Designing a minibinder against a SnoaL-like domain-containing protein

The target is a SnoaL-like domain-containing protein from Parvularculaceae.

Target sequence: MCSSRRSRRSKSPNGANGSARSKGTPMRRFAIFFVSIFILAACSPDAERNGPPPAAGDNVNVVTGLMAAFNDHDADRMRDYWHPDVTWIELSGEQASTVTTSAQQLHDELVAYFEAYPTVSSSLENITVNGNYVTAVERPVWQEAGERMSQSSIVVYEIIDGKVKRFWYYPPQ

Starting binder: MKKEYLFAYIPKVTPESVEEVKEKFEKRKEEVEKKKKNVNAKDPQSEKDDDGNLYQLLEIEYED

A model of the two together, with the target as the first chain:
Amino acid sequence: MCSSRRSRRSKSPNGANGSARSKGTPMRRFAIFFVSIFILAACSPDAERNGPPPAAGDNVNVVTGLMAAFNDHDADRMRDYWHPDVTWIELSGEQASTVTTSAQQLHDELVAYFEAYPTVSSSLENITVNGNYVTAVERPVWQEAGERMSQSSIVVYEIIDGKVKRFWYYPPQ
Amino acid sequence: MKKEYLFAYIPKVTPESVEEVKEKFEKRKEEVEKKKKNVNAKDPQSEKDDDGNLYQLLEIEYED
């Protein structure tokens, strides 16, 4: 299978991971960037939508429930919060890069991510809701070579019918 | 300090859609200024993708 060769396919989005096959520097940079950037985006329709699951009675509950599943490293439970075509978008000022375009793709990335970063946990700060968008600062923490690492990025979730449709990450701060 | 963010996704850029977002951002800034101390709002970050969609992000800092 291609799990150990994920670096070849992960090089396409931004080109930053050109030689990431070897364990070490390039994969760590890509993985660090990936660590700060997971999570979901949501809906373009106006604020009023009905029909979400009871546990996601409002859009904040969807996002916090998803974060709880992330912190349990439970990619299967995270998938319950996504539309089947959930789309992960990275913003870099000059371009928007699509990273994944389906729940299956995103799930597989998260499984590999949790295997690579078994100590990772994250939190959402400064949660703001406007219509179908939930914006927050996400702050993952993890251990690397015995050292505690942390990073923060602004993430925006688009919630449609109680599930995440799209999410955008701004560059890490 | 606390922070609040407003995100706007503008798939069809027109003078009207841009003005509507500007008005929403200004209105929220004013609401925060009435309730919080030491309010600082930077100019919105603006990004445009290859399809012409406009993304705007307002950050408002304040003391609670």

Nothing here has been measured in the lab; the structures and the effects on binding are all computed predictions.

The first candidate carries L6V, in the binder's first strand, and underperforms the starting design in silico. L6 has no lasting contact with the target, yet with valine there the binder cannot be placed reliably. The contacts don't explain this, and the starting design remains the running best.

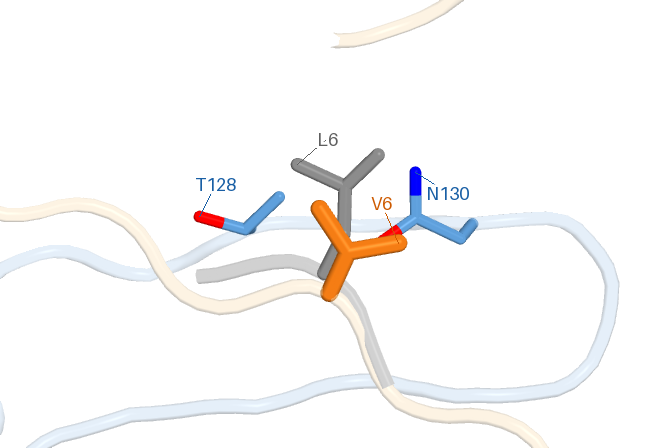
The L6V swap near target T128 and N130, with the old side chain in gray, the new one in orange and target residues in blue. In every panel, a dashed line is a polar contact in that particular model; the text counts only contacts that most of the models share.

E47A, in the binder's second strand, is computed to be favorable. The glutamate lies against target G93 and hydrogen-bonds to its backbone. Alanine rests on target E94 instead, and the neighboring binder residue K48 gains a backbone-to-backbone hydrogen bond with E94. Removing a long, acidic side chain near an acidic loop may let the two main chains meet. This candidate becomes the running best.

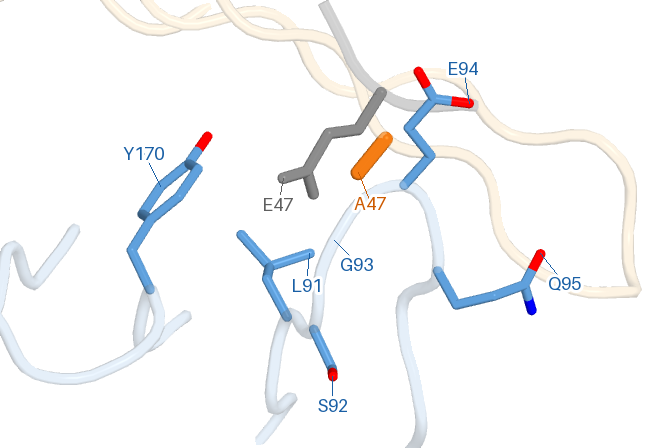
E47A with target L91, S92, G93, E94, Q95 and Y170.

Making K3N and F7L together, both in the first strand, is computed to be strongly unfavorable. In the running best, K3 touches target N126 and the F7 ring sits against target Y133, V156 and W168. After the swaps there is no trustworthy model of the complex. Losing the ring from that largely aromatic patch is a plausible cause, but this candidate cannot separate the two changes.

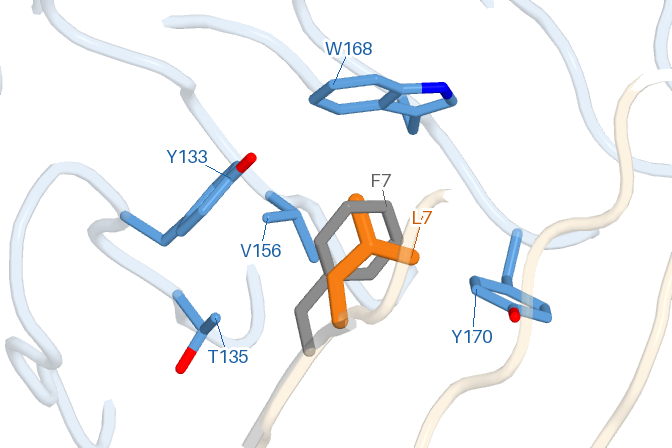
F7L among target Y133, T135, V156, W168 and Y170.

The next candidate combines D49E in the second strand with L57M in the third, and it underperforms badly in silico. Beforehand, D49 contacts target A96, while L57 nestles against target I154 and Y170. Both swaps keep the general chemistry while lengthening the side chain, yet the binder's position becomes uncertain. Either could be responsible, and neither is kept.

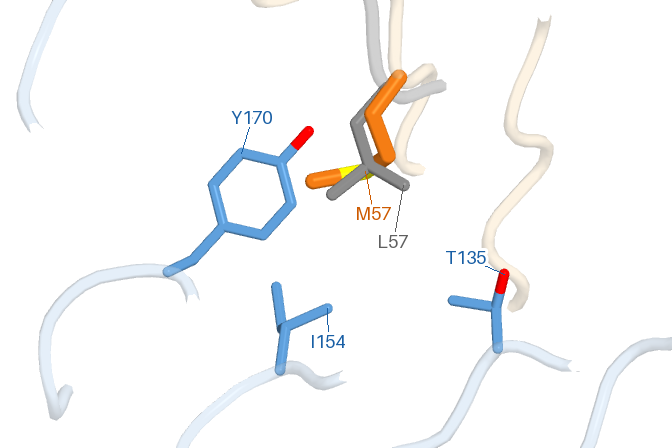
L57M beside target T135, I154 and Y170.

On its own, L57I is computed to be unfavorable. Isoleucine still reaches target Y170 but gives up the contact with I154. Since it matches leucine in size and is just as nonpolar, the likely issue is shape: its branch lies nearer the backbone, which puts the bulk in a different place.

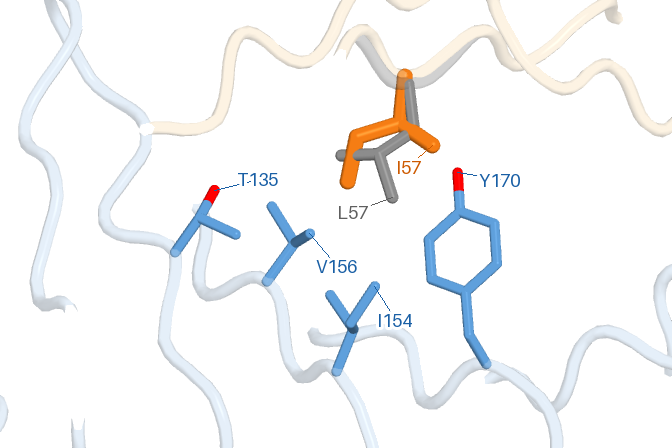
L57I with target T135, I154, V156 and Y170.

With F7W, the candidate comes out about level with the running best in silico. Tryptophan keeps the contacts with target Y133, V156 and W168, adds packing and a hydrogen bond with Y170, and makes a backbone hydrogen bond to N130. Elsewhere, binder D49 loses touch with target A96. The patch seems to have room for a larger ring, but the extra contacts bring no net predicted gain, so F7 stays.

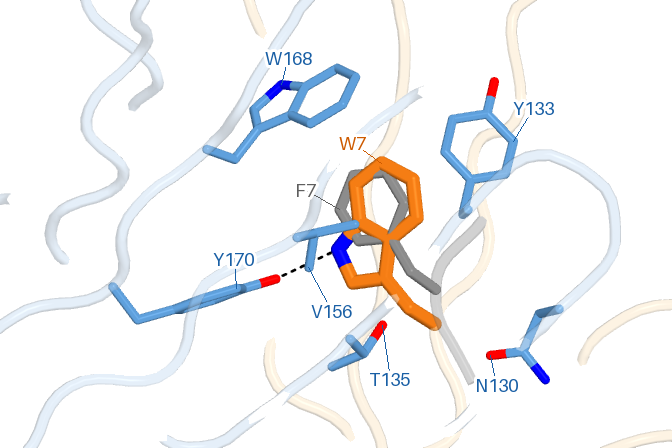
F7W amid target N130, Y133, T135, V156, W168 and Y170.

F7L now appears by itself, and it underperforms by a wide margin in silico. Leucine holds on to target V156 and W168 but no longer reaches Y133, and a new contact between binder A47 and target Q95 does not compensate. This swap is therefore damaging even without K3N. Being nonpolar is apparently insufficient here, and reaching Y133 may be part of what the ring provides.

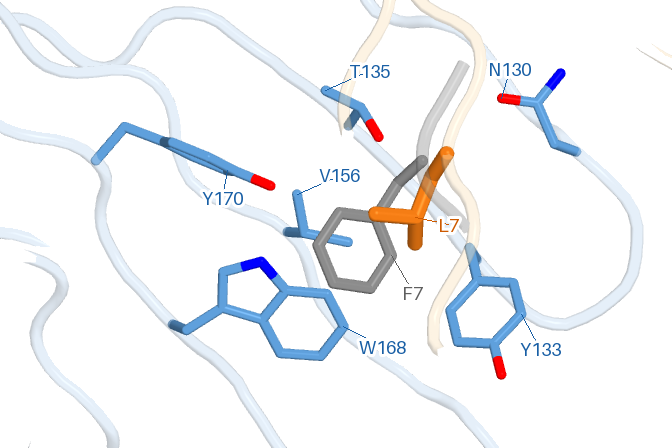
F7L with target N130, Y133, T135, V156, W168 and Y170.

Back in the third strand, L57A is computed to be very unfavorable. The leucine spans target I154 and Y170, whereas the alanine variant yields no dependable bound arrangement. A lone methyl group is probably too short to cover that surface, which suggests that L57 is an anchor.

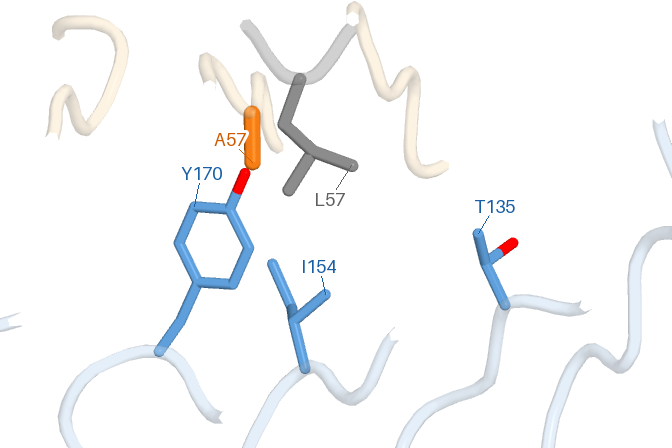
L57A facing target T135, I154 and Y170.

The candidate with F7Q underperforms in silico. Glutamine retains target Y133 and V156 and hydrogen-bonds to T135, but loses W168. Binder A47 also picks up target L91 and Q95, and binder Y55 picks up target I89. The setback is smaller than with leucine, perhaps because glutamine reaches Y133 and finds a polar partner. Of the residues tried on this running best, only the aromatic ones bridge Y133 and W168.

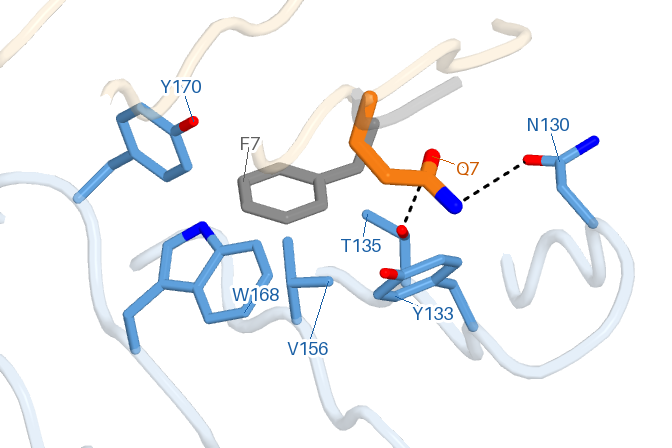
F7Q alongside target N130, Y133, T135, V156, W168 and Y170.

D49P, in the second strand, is computed to be unfavorable. Proline touches target A96 as the aspartate does, but binder K48 loses a backbone-to-backbone hydrogen bond with A96, and binder Y55 loses contact with the same residue. Proline restricts the main chain and has no amide hydrogen, so it may distort the strand where it pairs with the target.

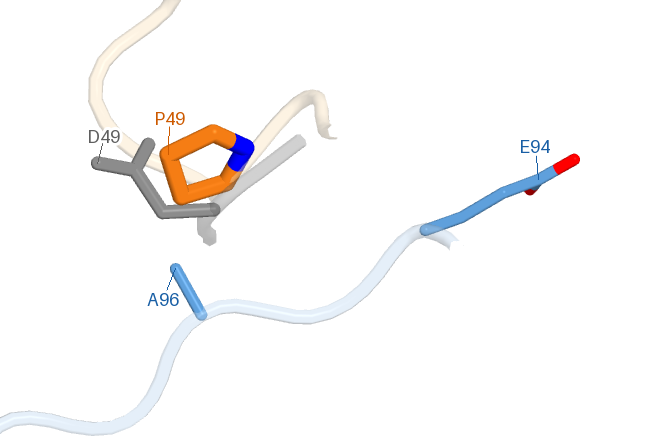
D49P next to target E94 and A96.

A candidate pairing L6F in the first strand with E19K in the helix outperforms the running best in silico. Where leucine only grazes target N130, phenylalanine lies against it. Position 19 has no persistent target contact with either charge. Binder Y5 gains a hydrogen bond to target Q173 and binder Y9 gains contact with target Y133, while Y5 leaves target T135 and binder D49 and Y55 leave target A96. The new ring is the more obvious explanation, but an indirect effect from the helix cannot be excluded. Both swaps are carried forward.

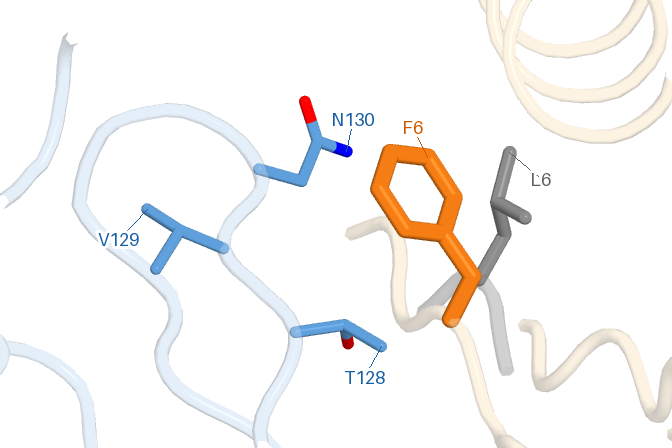
L6F with target T128, V129 and N130.

Against this new running best, L57F underperforms severely in silico. Leucine's fit against target I154 and Y170 gives way to a complex that cannot be modelled with confidence. A rigid ring may be too bulky or the wrong shape for this spot, even with a target tyrosine nearby.

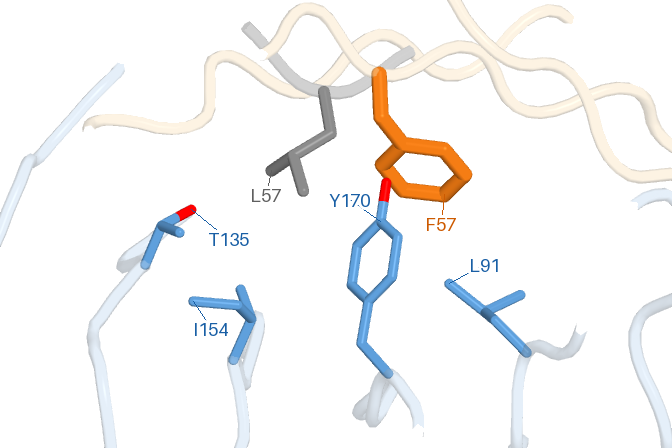
L57F near target L91, T135, I154 and Y170.

K24E in the helix, together with L57V, is computed to be highly unfavorable. The faint contact between K24 and target N130 disappears, while valine still meets target I154 and Y170. Along the binder's first strand, Y5 gains target N126 and T135 and F6 gains T128, but E4 loses T128. The hydrogen bonds from Y5 to target Q173 and from the F7 backbone to target N130 also go. A shorter residue at 57 might keep its partners only by shifting the binder, though the charge reversal could contribute too.

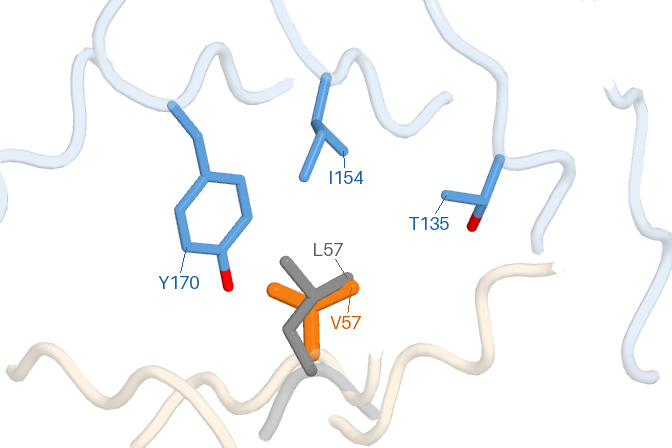
L57V beside target T135, I154 and Y170.

Combining Y5F in the first strand with L57F gives a candidate that greatly underperforms in silico. Without its hydroxyl, residue 5 loses the hydrogen bond to target Q173, although it keeps V137, I154 and the backbone bond to T128, and adds packing against N126, T128 and T135. F57 contacts target I154 and Y170 this time, but binder F7 loses its backbone bond to target N130 and binder Y9 loses target Y133. L57F alone already carries a large penalty, so this says little about Y5F.

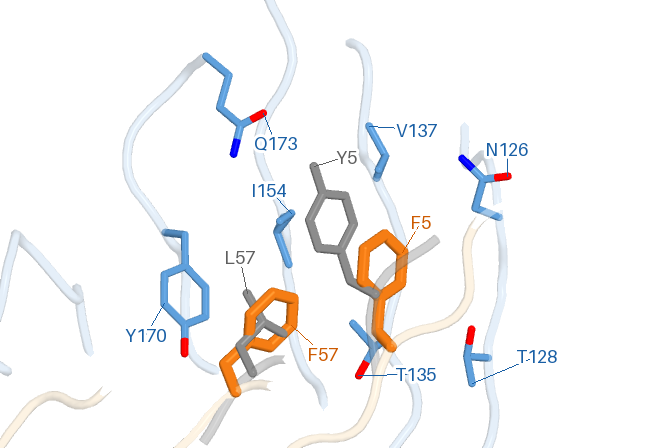
Y5F and L57F with target N126, T128, T135, V137, I154, Y170 and Q173.

Y5M is computed to be roughly neutral. Methionine preserves the backbone bond to target T128 and the contacts with V137 and I154, and trades the Q173 hydrogen bond for contacts with N126, T135 and A136. Changes elsewhere run both ways: binder Q45 reaches target Y170, for example, while binder F7 loses its backbone bond to target N130. A flexible nonpolar chain can apparently stand in for the ring, but with no clear gain, Y5 remains.

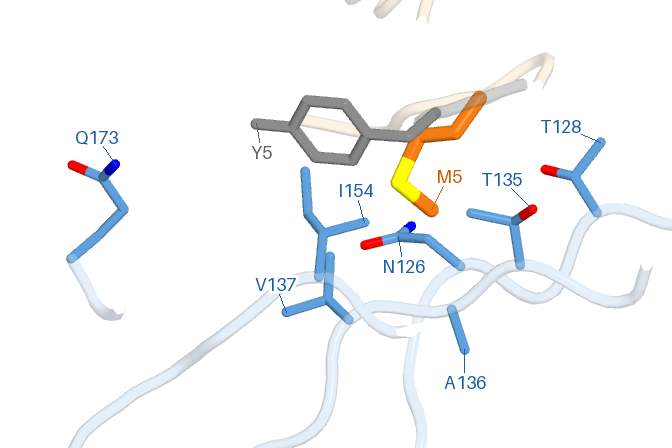
Y5M among target N126, T128, T135, A136, V137, I154 and Q173.

Farther along the first strand, the Y9L candidate outperforms the running best in silico. Tyrosine lies against target Y133 and R166; leucine keeps Y133 and exchanges R166 for W168. Binder Y55 also gains a contact with target L91 and a hydrogen bond to W168. The compact nonpolar side chain may suit the two target rings better and leave Y55 room to settle. Y9L joins the running best.

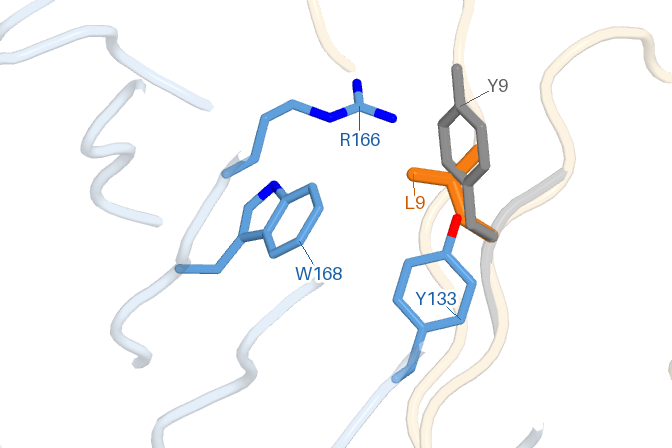
Y9L with target Y133, R166 and W168.

Y62L, in the third strand, is computed to be unfavorable. The tyrosine only brushes target N126, and leucine makes no sustained contact, while binder K24 gains a hydrogen bond to target N130. Such small changes hardly account for the result; the tyrosine may matter to the binder's own fold.

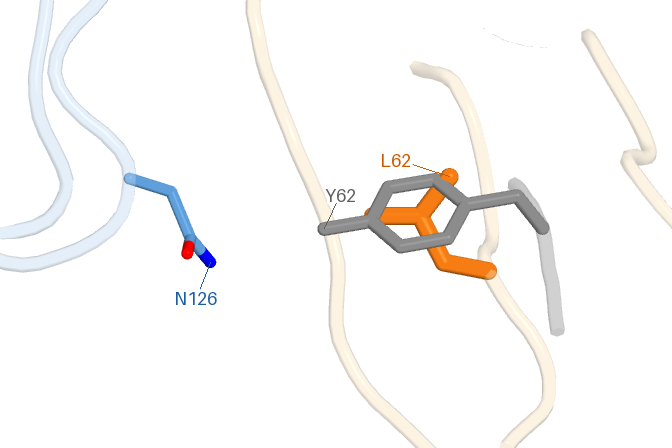
Y62L near target N126.

With F6I, the candidate underperforms heavily in silico. Phenylalanine covers target V129 and N130, whereas isoleucine merely skims T128 and N130, and binder Y5 loses its hydrogen bond to target Q173. This single swap shows that F6 matters in the running best. Its broad ring probably reaches a surface that smaller aliphatic residues cannot, which also fits the results with leucine and valine.

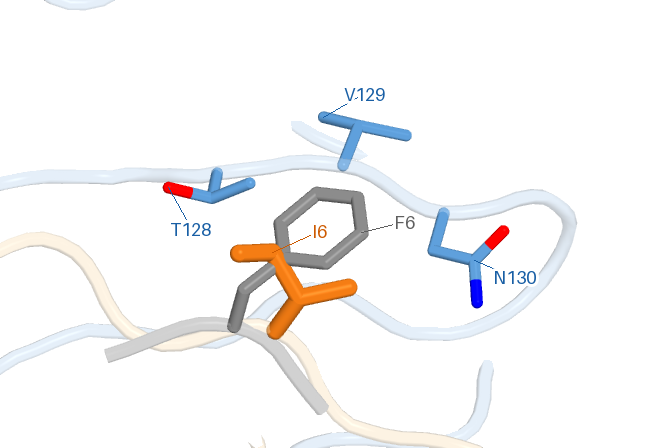
F6I beside target T128, V129 and N130.

Together, D49I and L57W are computed to be strongly unfavorable. In the running best, D49 has only a marginal contact with target A96, and L57 sits against target I154 and Y170. The variant has no reliable docking position. Crowding by tryptophan would agree with the phenylalanine result at 57, but the swap at 49 may share the blame. Neither is kept.

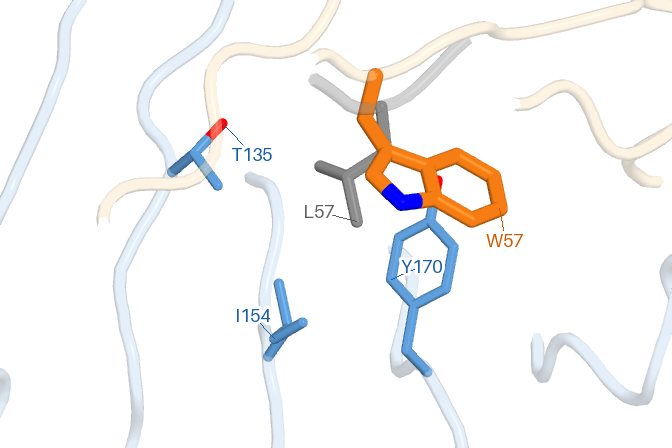
L57W laid onto the earlier design's pose, with target T135, I154 and Y170.

The best design overall carries L6F, Y9L, E19K and E47A. It far outperforms the starting design in silico, and its interface is predicted with confidence.

Final binder: MKKEYFFALIPKVTPESVKEVKEKFEKRKEEVEKKKKNVNAKDPQSAKDDDGNLYQLLEIEYED

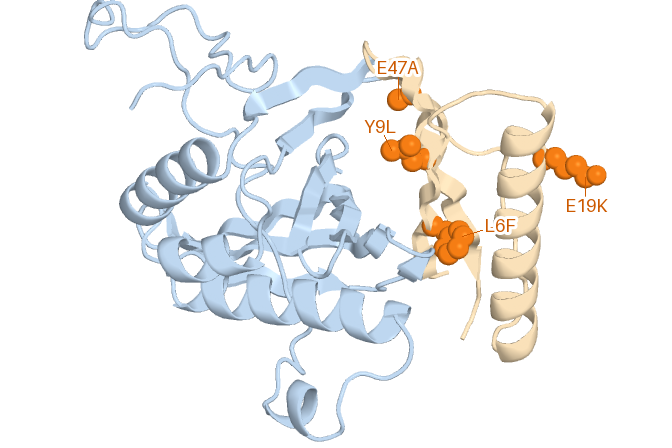
The whole final complex, with the target in pale blue, the binder in pale orange and the side chains changed by L6F, Y9L, E19K and E47A as orange spheres.

The predictions favor a binder whose first strand runs along the target, with backbone hydrogen bonds from K3, Y5 and F7 to target N126, T128 and N130. Position 5 suits tyrosine or methionine against target V137 and I154. Position 6 does best with phenylalanine over target V129 and N130. Position 7 calls for an aromatic ring, phenylalanine or tryptophan, against target Y133 and V156, and position 9 prefers leucine to tyrosine beside target Y133 and W168.

On the binder's other strands, the predictions favor a small alanine at 47, with the K48 backbone bonded to target E94. Y55 contacts target L91 and W168, although it is never varied. Position 57 appears especially selective, since no candidate that replaces its leucine against target I154 and Y170 does as well.

The predictions argue against shrinking, enlarging or rebranching residue 57, and against valine or isoleucine at 6, leucine or glutamine at 7, proline at 49 and leucine at 62. Added contacts alone do not ensure better predicted binding; what this target appears to reward is backbone pairing supported by nonpolar side chains of the right shape.